The target is 3-oxoadipate enol-lactonase from Comamonas.

Target sequence: MPTVHLNQNHIHYAFDETAGADKPVLVLSNSLGTSMSMWEPQRPLFAHYRVLRYDTRGHGGSSSDPGPYTMAQLGQDVIALMDHLGIAKAHFCGLSMGGMVGIHLAIHAADRFDKLVLANTNAHTASPQFWQARITTLRSEGGIANIADGVMARFFSPEFTLLHSDTVARFKADMLATSLAGYTACCAAIRDMDFRAGLPNIANPVLVIVGNKDQAAPPEHGQFIANQVQSGAVLALDAAHISNVEAADAFSQAVQRFLG

Starting nanobody, numbered sequentially along the chain: EVQLVESGGGVVQPGRSLRLSCAASGFTVSRKIIHWVRQAPGKGLEWIGNIWFGGSTDYNPSLKSLVTISRDDSTNTLYLQMNSLRAEDTAIYYCARNLRMGGDGSVSSGYWGKGTLVTVSS

Structure prediction before any mutation:
Amino acid sequence: MPTVHLNQNHIHYAFDETAGADKPVLVLSNSLGTSMSMWEPQRPLFAHYRVLRYDTRGHGGSSSDPGPYTMAQLGQDVIALMDHLGIAKAHFCGLSMGGMVGIHLAIHAADRFDKLVLANTNAHTASPQFWQARITTLRSEGGIANIADGVMARFFSPEFTLLHSDTVARFKADMLATSLAGYTACCAAIRDMDFRAGLPNIANPVLVIVGNKDQAAPPEHGQFIANQVQSGAVLALDAAHISNVEAADAFSQAVQRFLG
Amino acid sequence: EVQLVESGGGVVQPGRSLRLSCAASGFTVSRKIIHWVRQAPGKGLEWIGNIWFGGSTDYNPSLKSLVTISRDDSTNTLYLQMNSLRAEDTAIYYCARNLRMGGDGSVSSGYWGKGTLVTVSS
């Protein structure tokens, strides 16, 4: 897996260009507690786009410097990766924390992006107290294991968990393998972000995907984003939080239909 | 300032065709997903279909052969063409933007017009 060094940090990435040099680039940005492998169900998109996946700072094979992190730092990692690869402009698809990164990029680096898909996400953290309490729990004995089952219960619906327990176990294993420092640093970025004032300035076309069963980022949060951006629409899928996995075919088809 | 104004309703005979209009103001129709929805007397809301940014459409499978949704970007207007009208097509017809549909077929959230009544009667 290729790695790029960025000012004493490194980012693990995979850039699949099998679609051909004339195809647009699509950047995929991950949920908290996941790796680039979360996007495996989106392989049908790789026939149409040059797909750039990466491990978020603090996750997977990327560096895990002490935090706290900010959404600006996480967004700059995407820009630095694109610069390293000579990518002047790309489409973007981010889920949850990756969606928050996408909002930051659409406000502060709009000229680097064409269309954005923002999935299962929100523009504002309604309860910073929840995220601060999570940071405290993560710092107690047991670390990530203290929250992993609760996070899995929000990631996937009960029906999906019953029918696809091997998939849920794989996501739990990825979460447990995440750097405690890195995970905790990203929680601070989520705790502190508020993009509401910037949403009306986003002129890029935006498709917001919500999960009807999503309790971590309820659908009304996505509806708000779609209503505030200049060229926004919303699409609901029958899924919980990790809708690109739970409703993989519908997710992939919606992304391809939107991007063209 | 966002408005959706439906027109073109009225009384029509069974078997005839009718075209409804939805004039939009305060936003650009080509930048949103716009839906047509209807409500028959004494019944819940029924989704008819939508039109996406690039002009592609989705339809309720039960209505797919009877309806066509189109858009004229120069007039910021959507259309619903209905053919072979039946008595059960009697309803108030609405257009809505950024409509969210639940997995159970429920309809929530969005900006709605006031509707236009279509009565199919001999």

All structures and outcomes here are computed predictions that have not been checked by experiment.

## Step 1: S56F

S56F puts a large aromatic ring in the binder's CDR2, replacing a serine that hydrogen-bonds to the target's R257. With this substitution, the binder is predicted to grip the target worse, so the starting design remains the incumbent, the best design so far.

The model cannot place the variant on the target with confidence. Phenylalanine has no hydroxyl to accept a hydrogen bond from arginine, and its bulk may also crowd the site.

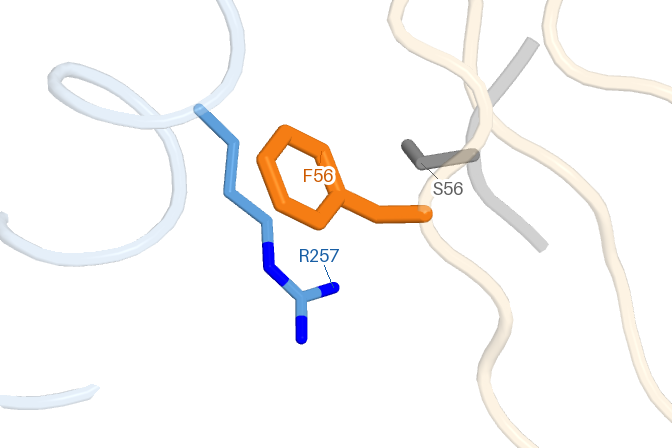
S56F beside the target's R257, with the old side chain in gray, the new one in orange and the target residue in blue. The close-ups each come from a single predicted structure, whose polar contacts are dashed; the description keeps to bonds found in a majority of the models.

## Step 2: F53I

F53, also in CDR2, rests against the target's A233 and F258. F53I trades its ring for a branched hydrophobic side chain. From what the model says, this likely diminishes binding, and F53 stays.

No reliable binding geometry emerges. Hydrophobicity alone seems insufficient here, perhaps because isoleucine lacks the reach and flat face of the ring.

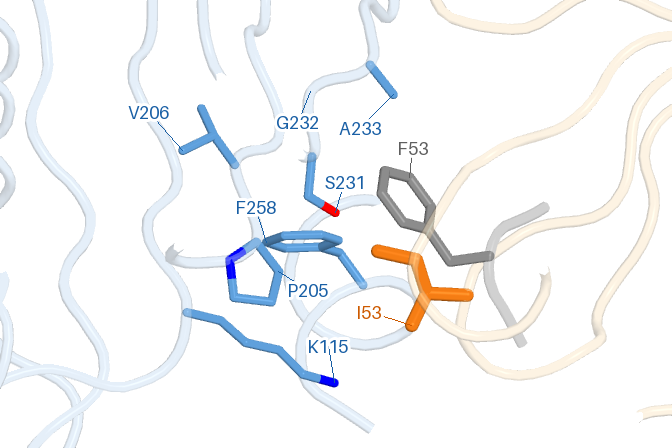
F53I, with target residues including V206, G232, A233 and F258.

## Step 3: W52M

W52M replaces the CDR2 tryptophan that lies against the target's L235 and R257. The substitution is predicted to make the nanobody bind worse, and it is dropped.

Where the variant would sit is uncertain. A broad, rigid indole can cover both a leucine and the long side chain of an arginine, and a slender, flexible methionine probably cannot.

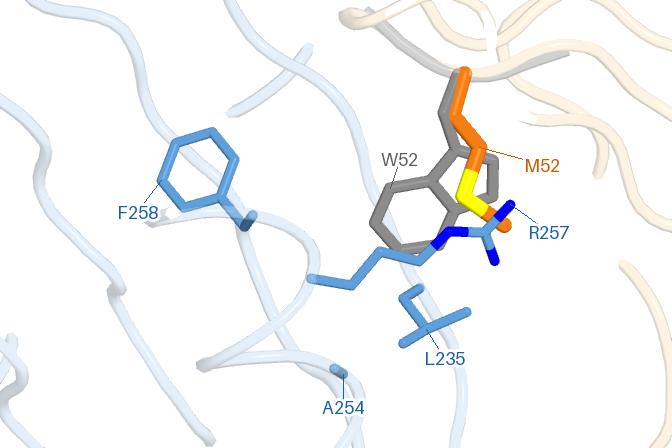
W52M laid onto the incumbent's pose, near the target's L235, A254, R257 and F258.

## Step 4: N98V

In CDR3, N98 hydrogen-bonds to the target's N227 and, through its own backbone, to the target's Q223. N98V makes it a valine. Predicted binding moves downward, so the asparagine is retained.

The modelled complex is too uncertain to show new contacts. Valine is similar in size but nonpolar and branched close to the backbone, so it may suit neither the polar surroundings nor the shape of the loop.

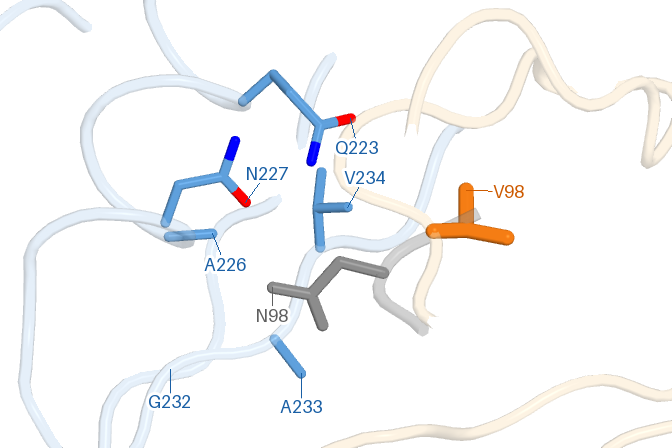
N98V laid onto the incumbent's pose, with target residues including Q223, A226, N227 and G232.

## Step 5: I33E

I33E introduces a negative charge in CDR1, where isoleucine sits against the target's A233. In this variant, the modelled association is weaker than in the incumbent, which stands.

The variant has no dependable placement. A plausible cost is that the carboxylate must shed water to approach an alanine, which offers nothing to balance its charge.

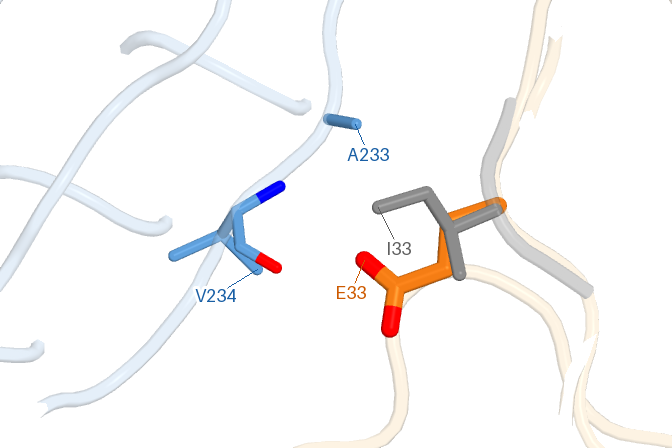
I33E laid onto the incumbent's pose, beside the target's A233 and V234.

## Step 6: F53Y and G102A

F53Y adds a hydroxyl to the ring that meets the target's A233 and F258. G102A adds a methyl group to a CDR3 glycine that grazes the target's N212. For this variant, binding is expected to deteriorate, and neither substitution is kept.

The model settles on no clear arrangement. The hydroxyl may be awkward in a nonpolar spot, or alanine may restrict the loop, but the two effects cannot be separated.

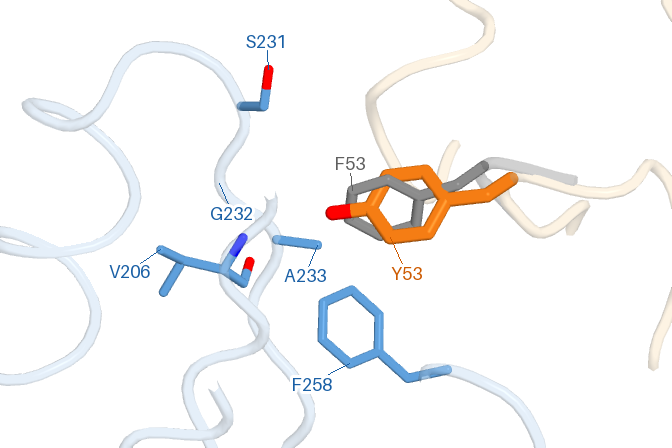
F53Y among the target's V206, S231, G232, A233 and F258.

## Step 7: Y111W

Y111W enlarges a CDR3 aromatic residue that only brushes the target's N227. With tryptophan here, the binder's predicted grip is worse, and the incumbent is unchanged.

No trustworthy contacts can be read for the variant, and the faint original contact explains little. There may simply be too little room for a larger ring.

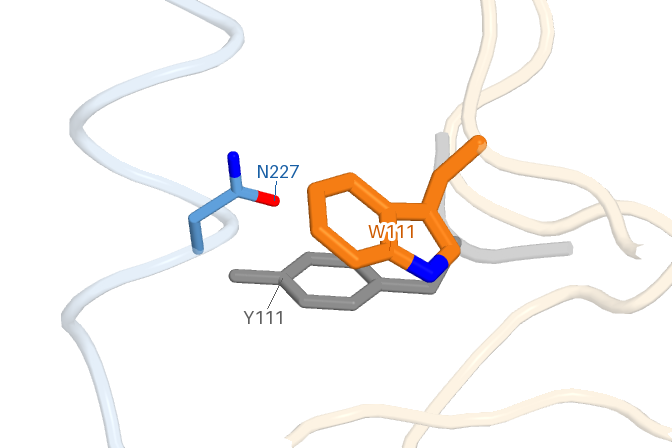
Y111W next to the target's N227.

## Step 8: T57Y and G102R

T57Y in CDR2 and G102R in CDR3 put large side chains at the rim of the interface. T57 makes glancing contact with the target's R257, as G102 does with the target's N212. According to the model, the pair likely diminishes binding, so both are set aside.

The variant's position on the target is unresolved. Added bulk at either site, the new charge or the loss of glycine's flexibility could be responsible.

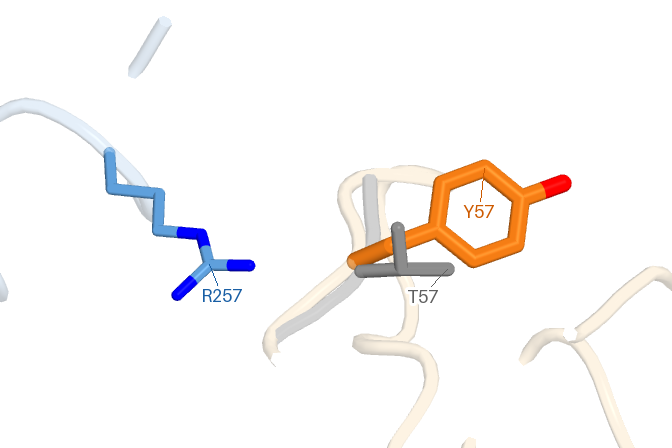
T57Y laid onto the incumbent's pose, near the target's R257.

## Step 9: M101V

M101V shortens a CDR3 methionine that lightly touches the target's N212 and A236. The substitution is predicted to make the nanobody bind better, and this variant becomes the incumbent.

V101 only skims the target's A236, so direct contacts do not explain the gain. One possibility is that a compact, branched residue steadies the loop and helps position its neighbours.

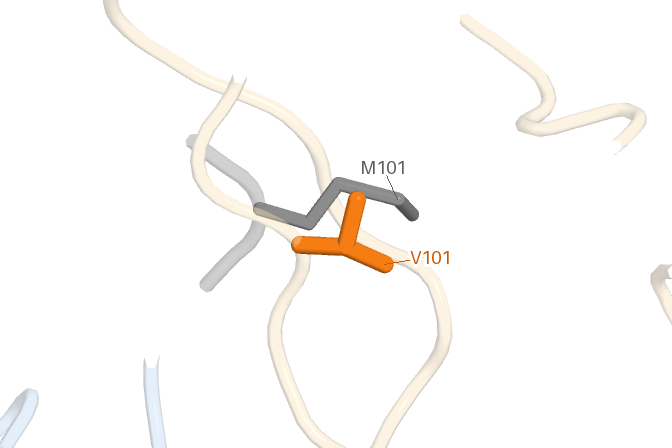
M101V, with no target residue close enough to be drawn.

## Step 10: I33F and R100Y

I33F places a ring at the CDR1 contact with the target's A233. R100Y places another in CDR3, where arginine lies along the target's P219 and A236. Predicted binding falls sharply, leaving the M101V design as the incumbent.

The model finds no convincing way to seat this variant. Phenylalanine may be too large for position 33, and tyrosine may lack the flexible reach of arginine, but the loss cannot be assigned to either alone.

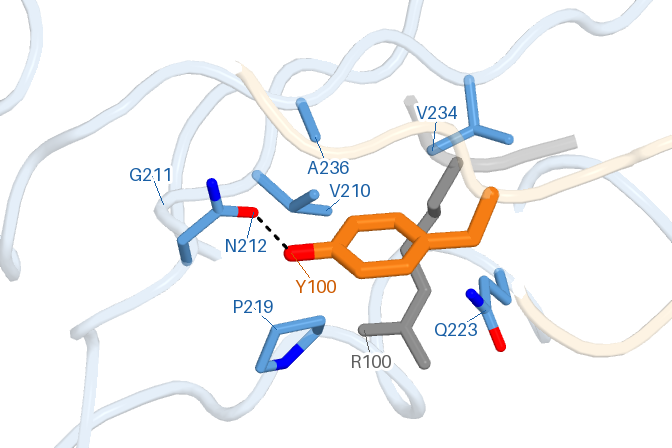
R100Y, with target residues including P219, Q223, V234 and A236.

## Step 11: F53G

F53G removes the CDR2 side chain that, in the incumbent, presses against the target's G232, A233 and F258. The variant's computed hold on the target is far weaker than the incumbent's, and it is discarded.

Its bound geometry is uncertain, but glycine presumably leaves this hydrophobic patch uncovered and loosens the loop. Together with F53I, the result suggests that the ring itself matters.

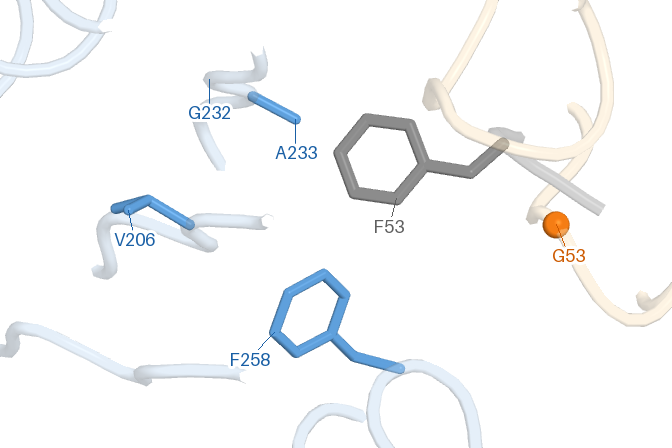
F53G beside the target's V206, G232, A233 and F258.

## Step 12: N98L and G110M

N98L and G110M bring two hydrophobic side chains into CDR3. N98 hydrogen-bonds with the target's Q223 and N227, while G110 just reaches that same Q223. For this variant, binding is predicted to deteriorate greatly, and neither substitution goes forward.

No reliable complex emerges. Leucine, like valine before it, cannot form side-chain hydrogen bonds, which fits a preference for polarity at position 98. The methionine could also contribute by crowding the loop.

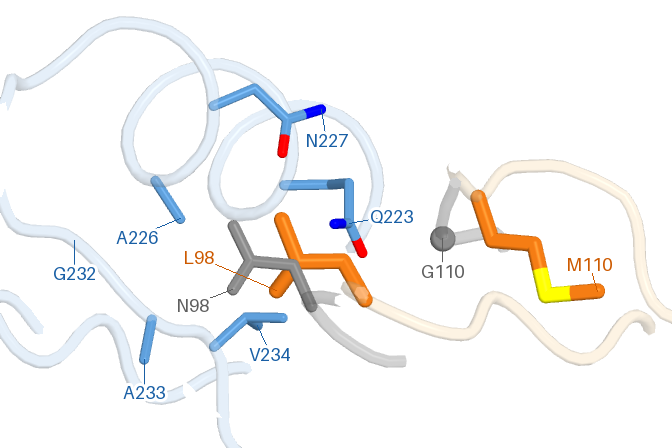
N98L and G110M laid onto the incumbent's pose, with target residues including Q223, A226 and N227.

## Step 13: R100G

R100G strips away the CDR3 side chain that leans on the target's P219 and A236. With glycine here, the binder is expected to grip far worse, so R100 stays.

The model cannot locate the variant securely. Arginine offers a long hydrocarbon stem as well as a charge, and removing it probably sacrifices contact surface while making the loop floppier.

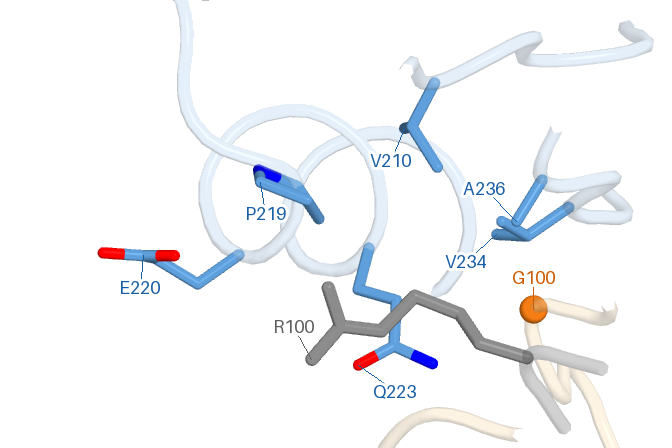
R100G, with target residues including P219, E220, Q223 and A236.

## Step 14: S109G and Y111F

S109G and Y111F each take a hydroxyl out of CDR3. The old residues have only marginal contacts, S109 with the target's Q223 and Y111 with its N227. From what the model says, the pair likely enhances binding by a large margin, and both join M101V in the new incumbent.

G109 still grazes Q223, and F111 has no consistent contact with the target. Elsewhere, the binder's R100 gains a hydrogen bond to the target's Q223 and loses its packing against A236. The binder's N98 settles against the target's A233 and gives up its hydrogen bond to N227, so that bond appears dispensable. The smaller residues may let CDR3 sit more comfortably, though neither can be credited alone.

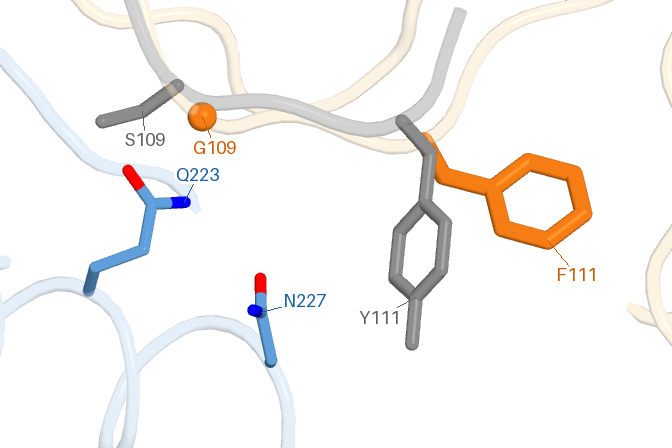
S109G and Y111F near the target's Q223 and N227.

## Step 15: K32H

K32H replaces a CDR1 lysine that hydrogen-bonds to the target's backbone at Q230 and G232. The substitution is predicted to make the nanobody bind far better, and it is carried into the incumbent.

H32 keeps those hydrogen bonds and also nestles against the target's S231. Next door, the binder's R31 gains a hydrogen bond to the backbone of the target's A203, and its own backbone now bonds to S231. The binder's N98 loses its packing against the target's A233. Histidine probably helps by offering similar polar contacts from a flatter, less flexible side chain, which may also organize the loop.

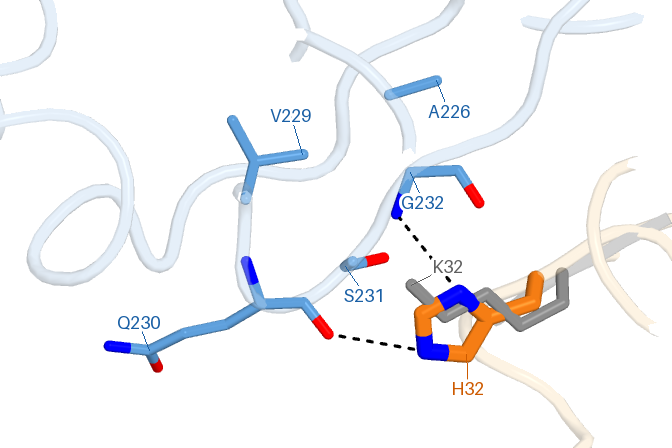
K32H among the target's A226, V229, Q230, S231 and G232.

## Step 16: I33Y

I33Y puts tyrosine in place of the CDR1 isoleucine that contacts the target's A233. Predicted binding drops steeply, and the incumbent keeps I33.

Y33 lies against both A233 and V234 of the target, so the contacts alone do not explain the loss. Accommodating the larger, partly polar side chain may strain the surrounding fit.

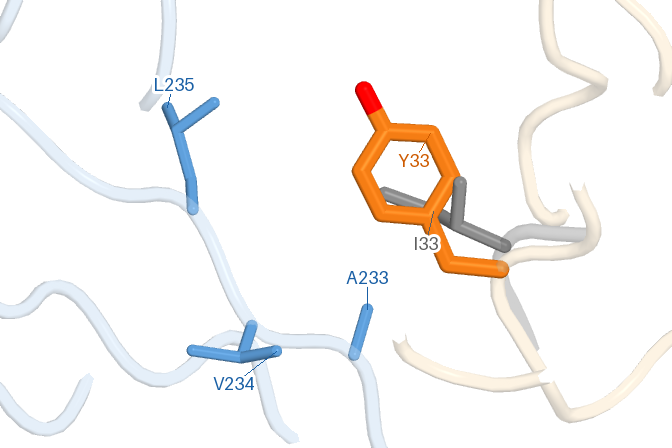
I33Y beside the target's A233, V234 and L235.

## The resulting design

The best design overall comes from step 15 and carries K32H, M101V, S109G and Y111F. It is predicted to bind far better than the starting nanobody, and its interface is modelled with confidence.

Final sequence: EVQLVESGGGVVQPGRSLRLSCAASGFTVSRHIIHWVRQAPGKGLEWIGNIWFGGSTDYNPSLKSLVTISRDDSTNTLYLQMNSLRAEDTAIYYCARNLRVGGDGSVSGGFWGKGTLVTVSS

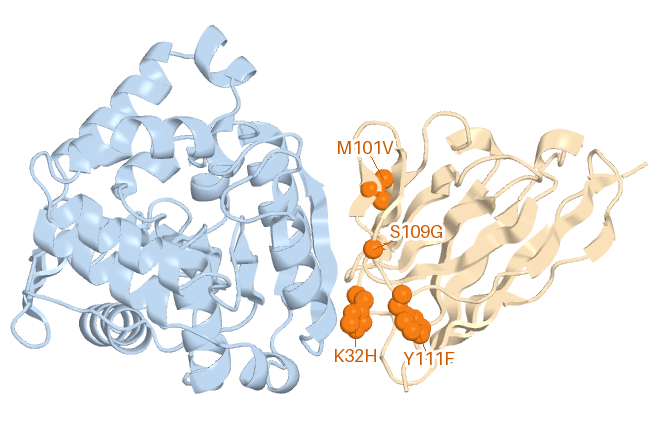
The whole final complex, with the target in pale blue, the binder in pale orange and the side chains that differ from the start as orange spheres.

## What this target wants

The predictions favor a binder that covers the target's strand from S231 to A236 and reaches the helices beside it, combining hydrophobic contact with hydrogen bonds to exposed backbone.

In CDR1, they favor histidine over lysine at position 32, bonding to the target's backbone at Q230 and G232, with R31 engaging the target's A203, S231 and G232. Position 33 does best with isoleucine, a medium-sized hydrophobic residue, against the target's A233.

In CDR2, the aromatic rings of W52 and F53 together cover the target's G232, A233, L235, R257 and F258. The target's R257 also takes a hydrogen bond from the small, polar S56 and forms a salt bridge with D58. Neither D58 nor R31 is varied here, so their roles rest on modelled contacts alone.

In CDR3, the polar N98 hydrogen-bonds to the target's Q223 and to its backbone at A226 and G232. The long R100 lies against the target's P219 and V234 and also bonds to Q223. Around these two, the predictions favor smaller residues: V101, and G109 paired with F111.

They argue against removing the CDR2 rings or the R100 side chain, making position 98 hydrophobic, and putting an acid or a large ring at position 33. Every variant that adds bulk at binder position 56, 57, 102, 110 or 111 is also predicted to bind worse, although only 56 and 111 are tested on their own.